# A nanobody against wheat glutathione S-transferase 2

The target, the C-terminal domain of glutathione S-transferase 2 from Triticum aestivum: GIEELAMVDVWTEVEAQQYYPAISPVVFECIIIPFIIPGGGAAPNQTVVDESLERLRGVLGIYEARLEKSRYLAGDSISFADLNHIPFTFYFMTTPYAKVFDEYPKVKAWWEMLMARPAVQRVCKHMPTEF

The starting nanobody: QVQLQESGGGLVQAGGSLRLSCAASGRTISDYVMGWFRQAPGKEREFVATIIVKTGMKYYTDSVKGRFTISRDNAKNTVYLQMNSLKPDDTAVYYCAAQDFDKGTKLREENAEYWGQGTQVTVSS

Folding the sequences together gives this model.
């Protein structure tokens, strides 16, 4: 209904405005810049990583509180509001900082639940892992 | 402390294939970013391929993409480099190298903490 679509819209915007800006600099520093950008450095800019991790912890705390009350971000059923997290979270989990999710058990369980779904696994097979 | 031992080098004709092995002892390879460098006579040692063992993410230098495949076998505590369509320009001593995963994801010569002794690969025309 309209209420369900509104919640999907809300949590899609939370990903775009809060989650993505908090998680993407870690992925850029650890994955994209070193391996995809010509002339990239051997190590990440640690100041950028530390600031981004602090911001990410704040966002994950909000997600943790939401996921204590809801099976998925927008409600009881999986929606685009969950699925739009997959690309950058997938690569973030390949960095040494993946353990930050251990501090947020509901968020970690939510991620594991998404990754256990066959449709998600099929999409993830197309994510580049060789560069 | 991890110790690395390369094997599998040798003489092969152009167009042929070789598989290099890097057997690790002392610690599990899953703690490391591991990879291969090579040094041709009179040249600087250059990066070839790396694998983040824990996650399977792989990176290659441009000249070997599509011809070389890096892989791991956690049960044997070993990393492999499958080298296909070999060219005379691939002739070099090949070195296995490792860096603690927690110290960074990109393996560079100046950052690698552990090295093998090298194995010679010679590609004849």
């Amino acid at each position: 209904g309209i209420e369900e679509l509104a919640m999907v819209d809300v949590w899609t915007e939370v990903e775009a405005q809060q989650y993505y800006p908090a998680i993407s600099p870690v992925v850029f520093e650890c994955i994209i810049i070193p391996f995809i950008i010509p002339g990239g450095g051997a190590a990440p800019n640690q100041t950028v990583v530390d600031e981004s991790l602090e911001r990410l912890r704040g966002v994950l705390g909000i997600y943790e509180a939401r996921l204590e009350k809801s099976r998925y971000l927008a409600g009881d059923s999986i929606s685009f509001a969950d699925l739009n997290h997959i690309p950058f979270t997938f690569y973030f989990m390949t960095t040494p900082y993946a353990k930050v999710f251990d501090e947020y058990p509901k968020v970690k369980a939510w991620w594991e639940m998404l990754m256990a779904r066959p449709a998600v696994q099929r999409v993830c097979k197309h994510m580049p892992t060789e560069f | 402390q991890v110790q690395l031992q390369e094997s599998g080098g040798g003489l092969v004709q152009a167009g042929g294939s070789l598989r290099l092995s890097c057997a690790a002892s002392g610690r599990t390879i899953s703690d490391y970013v591991m990879g291969w460098f090579r040094q041709a006579p009179g040249k600087e040692r250059e990066f070839v391929a790396t694998i983040i063992v824990k996650t399977g993410m792989k990176y290659y230098t441009d000249s070997v993409k599509g011809r070389f495949t890096i892989s791991r076998d956690n049960a044997k505590n070993t990393v492999y480099l499958q080298m296909n369509s070999l060219k005379p320009d691939d002739t070099a001593v090949y070195y296995c190298a490792a860096q603690d995963f927690d110290k960074g994801t990109k393996l560079r010569e100046e950052n690698a903490e552990y090295w093998g002794q090298g194995t010679q690969v010679t590609v004849s025309s």

All structures and changes in binding were predictions, not measurements. Numbering is sequential along each chain rather than by antibody convention.

The site combined two helical patches, around target Phe35 and Thr94, with the target's C-terminal tail. Binder Lys58 in CDR2 and framework Tyr60 made backbone hydrogen bonds with that tail, and Lys58 formed a salt bridge with target Glu130. Binder Thr55, Met57 and Tyr59 covered a largely nonpolar surface alongside, while CDR3 reached target Cys30, Pro34 and Pro96.

## The CDR3 contacts

Trial 1, p.Asp102Phe/p.Thr105Ser, was predicted to be deleterious. Binder Thr105 had hydrogen-bonded to the backbone of target Cys30 and rested against Pro96, which binder Asp102 only grazed. The variant could not be placed reliably, leaving the cause unclear, and the starting design remained the parent sequence.

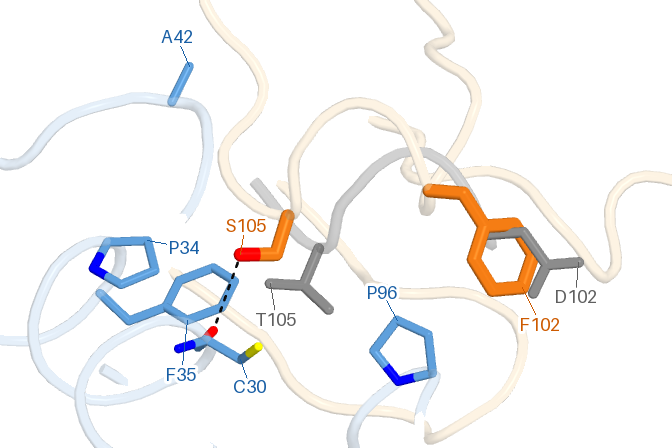
The p.Asp102Phe/p.Thr105Ser substitutions, with old side chains gray, new ones orange, and target residues including Cys30 and Pro96 blue. These views use one predicted model apiece and draw its polar contacts as dashes; only those that persist from model to model count as bonds in the text.

In trial 2, p.Thr105Asn/p.Lys106Gln was predicted to strengthen binding. Binder Asn105 kept the threonine's contacts. Gln106 still touched target Pro34 but lacked the lysine's hydrogen bond to its backbone and contacts with Phe35 and Ala42. Those losses did not explain the gain. Both substitutions entered the parent sequence.

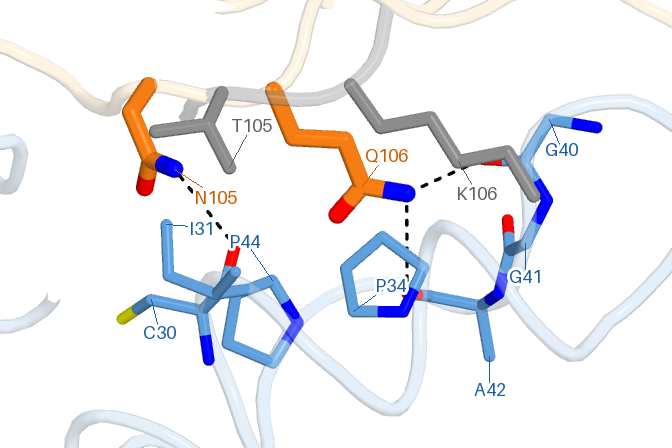
The p.Thr105Asn/p.Lys106Gln pair beside target Cys30, Pro34 and Ala42.

## CDR2 and the nonpolar surface

Trial 3, p.Met57Arg, had a strongly negative predicted effect and was dropped. Binder Met57 had lain among target Tyr91, Thr94, Thr129 and Phe131, whereas arginine gave no dependable model. Burying a charge among those aromatic rings was probably too costly.

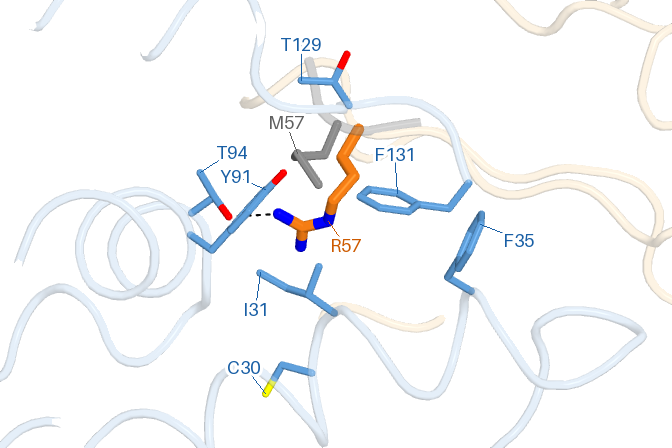
The p.Met57Arg substitution among target Tyr91, Thr94, Thr129 and Phe131.

With p.Met57Leu/p.Tyr59His in trial 4, the modelled interaction got stronger. Binder Leu57 kept target Thr94 and Phe131, trading Tyr91 and Thr129 for Phe35. His59 met target Phe35 and Phe131 as the tyrosine had, and binder Phe101 gained contact with target Thr94. The more compact pair may have fitted the aromatic surface better, though neither could be credited alone. Both were carried forward.

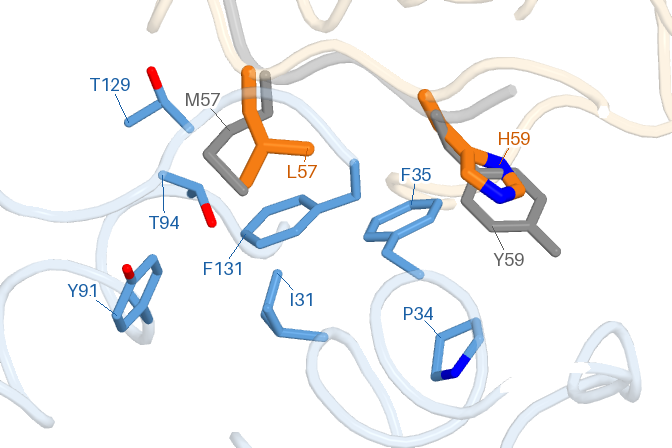
The p.Met57Leu/p.Tyr59His pair with target Phe35, Thr94 and Phe131.

Trial 5, p.Leu57Tyr/p.His59Met, was predicted to impair binding severely. Both outgoing residues had touched target Phe35 and Phe131, and no credible complex emerged without them. Tyrosine may have been too bulky, or flexible methionine a poor replacement for a flat ring. Neither was kept.

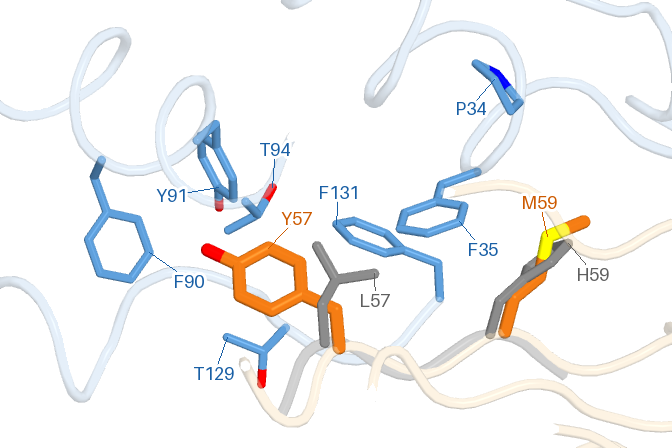
Target Phe35, Tyr91 and Phe131 around p.Leu57Tyr/p.His59Met.

In trial 6, p.Thr55Val was predicted to be beneficial. Both side chains leaned against target Thr94. Valine has nearly the shape of threonine, with a methyl replacing the hydroxyl, so it probably made this contact at a lower cost in shedding water. Val55 joined the parent sequence.

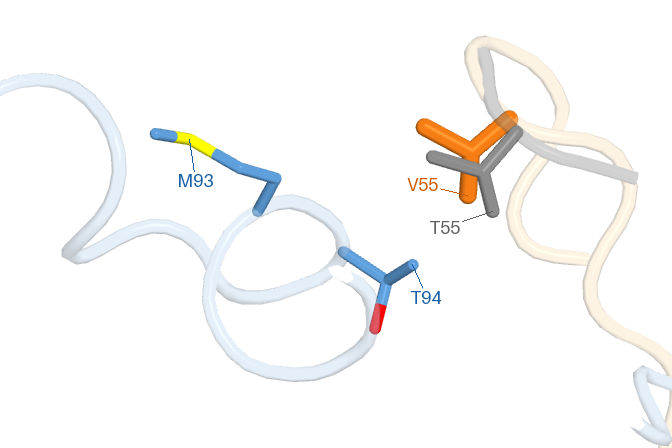
The p.Thr55Val substitution beside target Met93 and Thr94.

## Both loops and their margins

The predicted effect of trial 7, p.Phe101Ile/p.Asn105Leu, was sharply negative. Binder Phe101 had spanned target Thr94, Thr95 and Pro96, while Asn105 bonded to the target Cys30 backbone. The variant had no trustworthy placement and was discarded. Losing either the broad ring or the polar side chain could have been responsible.

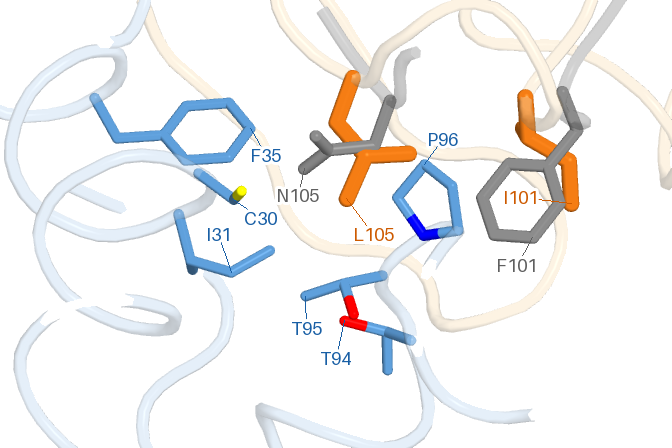
The p.Phe101Ile/p.Asn105Leu pair with target Cys30, Thr94, Thr95 and Pro96.

Trial 8, p.Gly56Phe/p.Gly104Asp, was predicted to weaken binding greatly and was not retained. Before and after, binder positions 56 and 104 only skimmed target Thr129 and Pro96, respectively, so the contacts offered no explanation. The loops may have needed backbone angles that glycine adopts most easily.

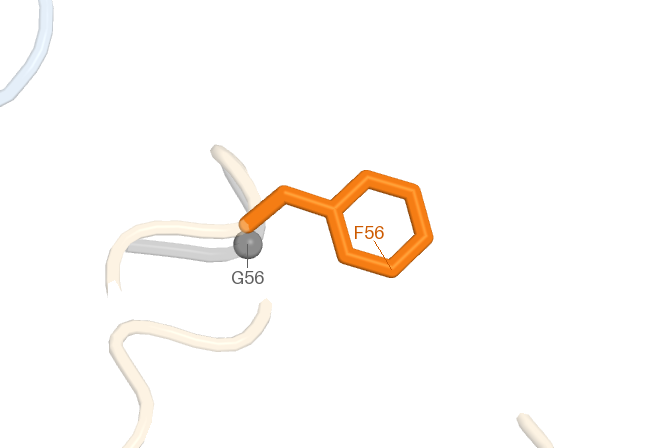
The p.Gly56Phe substitution, with no target residue near enough to draw.

For p.Val55Ile/p.Asp102Tyr, in trial 9, the modelled interaction became much weaker. Binder Ile55 still met target Thr94, and Tyr102 merely brushed target Pro96 and Lys99. The added bulk bought no substantial new contact, but the size of the loss went unexplained. The parent sequence stood.

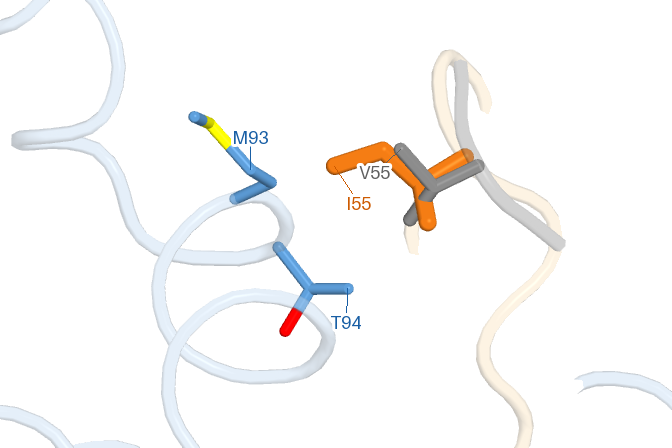
Target Met93 and Thr94 next to p.Val55Ile.

Trial 10, p.His59Tyr/p.Asn105Thr, was predicted to be highly deleterious. Binder Tyr59 added a hydrogen bond to the target Ile31 backbone and contact with Pro34, while Thr105 kept its bond to target Cys30 but lost Pro96. Binder Leu57 shifted from target Phe35 and Phe131 toward Ile31 and Thr129, and Gln106 lost target Phe35. Restoring these starting residues apparently disturbed the surrounding packing more than the new bond could repay, and neither was kept.

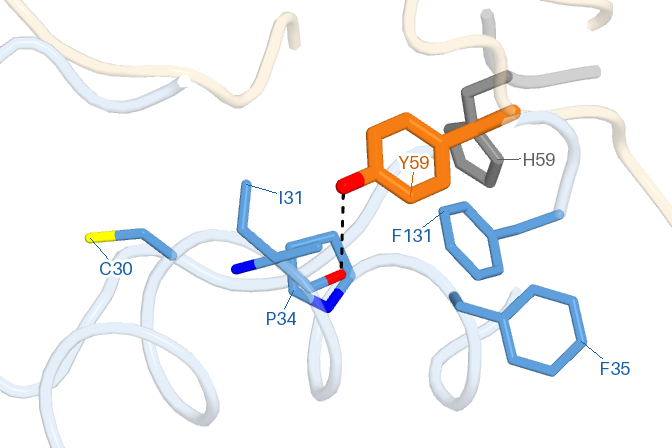
The p.His59Tyr substitution with target Ile31, Pro34, Phe35 and Phe131.

In trial 11, p.Gly56Leu/p.Leu57Phe was predicted to impair binding markedly. Binder Leu56 stayed at the fringe of target Thr129. Phe57 gained target Ile31, Tyr91 and Thr129 but lost Thr94. An oversized ring or the missing glycine may have outweighed that wider reach, and the pair was dropped.

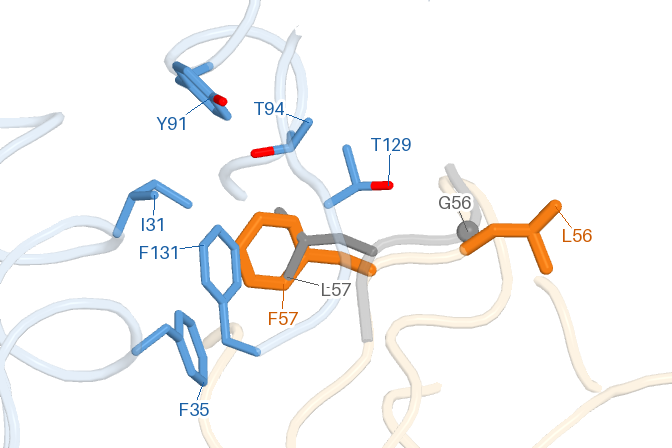
The p.Gly56Leu/p.Leu57Phe pair among target Ile31, Phe35, Tyr91 and Phe131.

## Binder position 101 and CDR2

Trial 12, p.Val55Asn/p.Phe101Ala, had a large negative predicted effect and was set aside. Both outgoing residues had covered target Thr94, with the phenylalanine extending to Pro96. No reliable arrangement was found, plausibly because a polar amide and a lone methyl offered too little nonpolar surface.

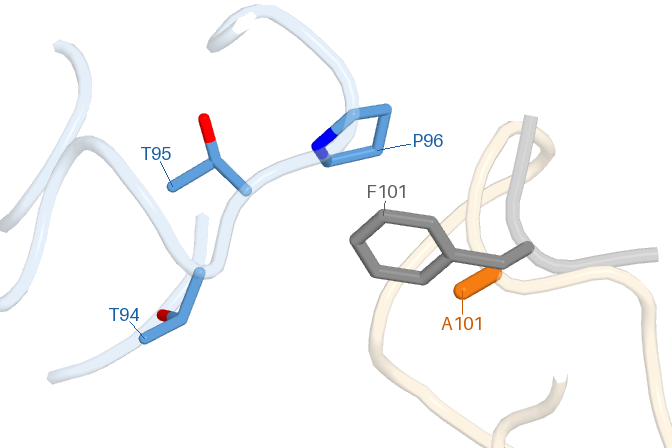
The p.Phe101Ala substitution over target Thr94, Thr95 and Pro96.

With p.His59Val/p.Phe101Thr in trial 13, the modelled interaction got far weaker, leaving the parent sequence unchanged. The binder's rings had faced target Phe35 and Phe131 on one side and Thr94 through Pro96 on the other. Short, branched replacements might not have reached these surfaces, although the model was too uncertain to tell.

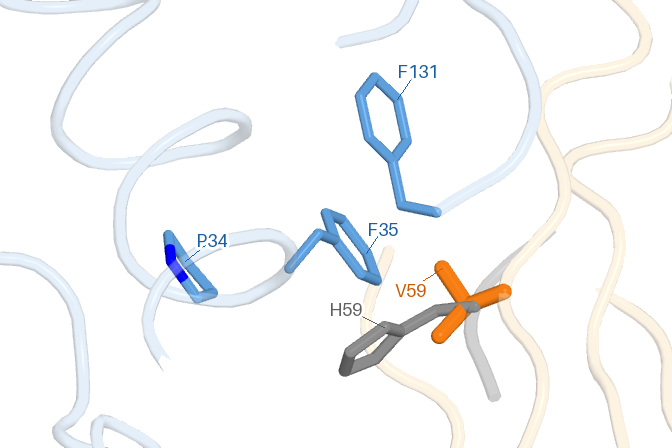
Target Pro34, Phe35 and Phe131 around p.His59Val.

Trial 14, p.Ile52Tyr/p.Phe101Tyr, was predicted to be severely deleterious and was discarded. Binder Ile52 had scarcely reached target Thr94, which Phe101 contacted fully, and the variant found no convincing orientation. Either a new ring at 52 or an added hydroxyl at 101 could have crowded the patch.

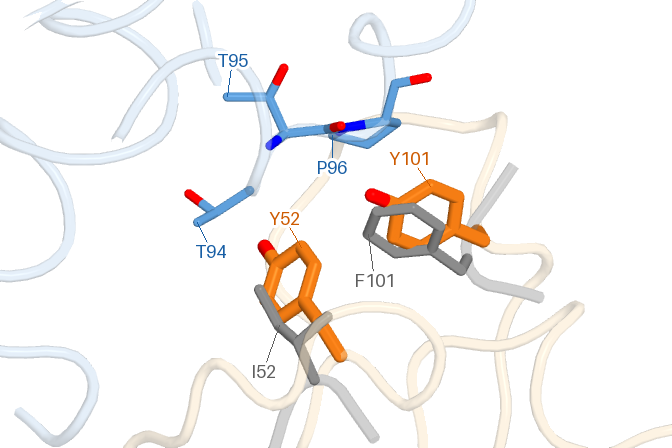
The p.Ile52Tyr/p.Phe101Tyr pair near target Thr94, Thr95 and Pro96.

In trial 15, p.Phe101Gly was predicted to weaken binding drastically and was not kept. Without the ring across target Thr94, Thr95 and Pro96, the complex could not be modelled with confidence. This lone substitution isolated the importance of binder Phe101, although glycine may also have loosened the loop.

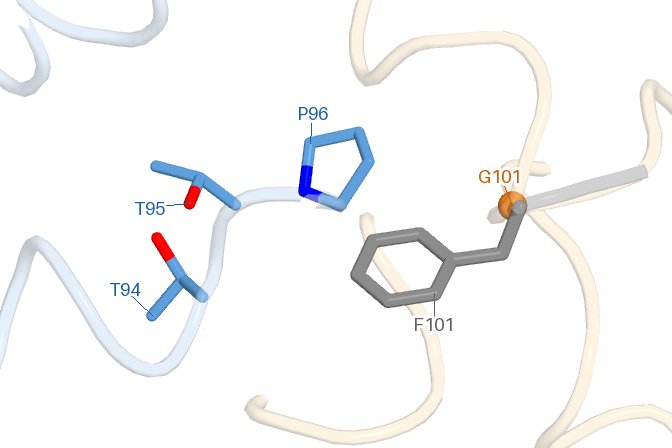
The p.Phe101Gly substitution facing target Thr94, Thr95 and Pro96.

## The interface as a whole

The best design was the parent sequence established in trial 6: QVQLQESGGGLVQAGGSLRLSCAASGRTISDYVMGWFRQAPGKEREFVATIIVKVGLKHYTDSVKGRFTISRDNAKNTVYLQMNSLKPDDTAVYYCAAQDFDKGNQLREENAEYWGQGTQVTVSS

It carried p.Thr55Val/p.Met57Leu/p.Tyr59His/p.Thr105Asn/p.Lys106Gln, had a confidently modelled interface, and was predicted to bind far better than the start.

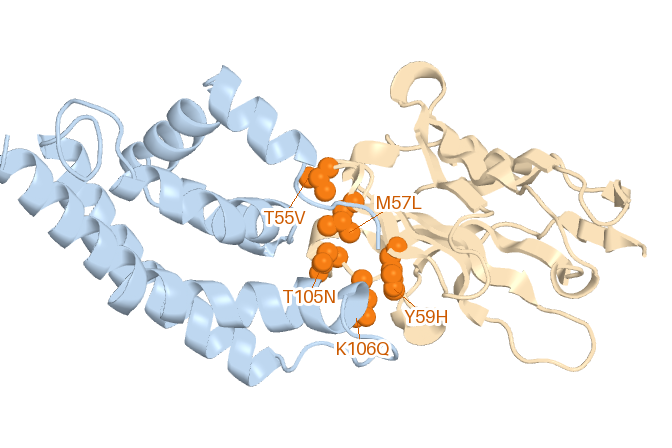
The final complex, with the target pale blue, the binder pale orange and side chains differing from the start as orange spheres.

The predictions favored compact CDR2 side chains: nonpolar Val55 against target Thr94, and aliphatic Leu57 with the small ring of His59 against target Phe35 and Phe131. Binder Lys58 and Tyr60, never varied, held the target's tail through backbone hydrogen bonds and the lysine's salt bridge. In CDR3, the models favored Phe101 across target Thr94 through Pro96, plus a pair of neutral amides: Asn105 bonding to the target Cys30 backbone, and Gln106 against target Pro34 and Phe35.

The clearest things to avoid in the binder were arginine at 57 and removal of the ring at 101. More tentatively, because the substitutions came in pairs, the predictions disfavored aromatics at 52, 57 or 102 and replacement of Gly56 or Gly104.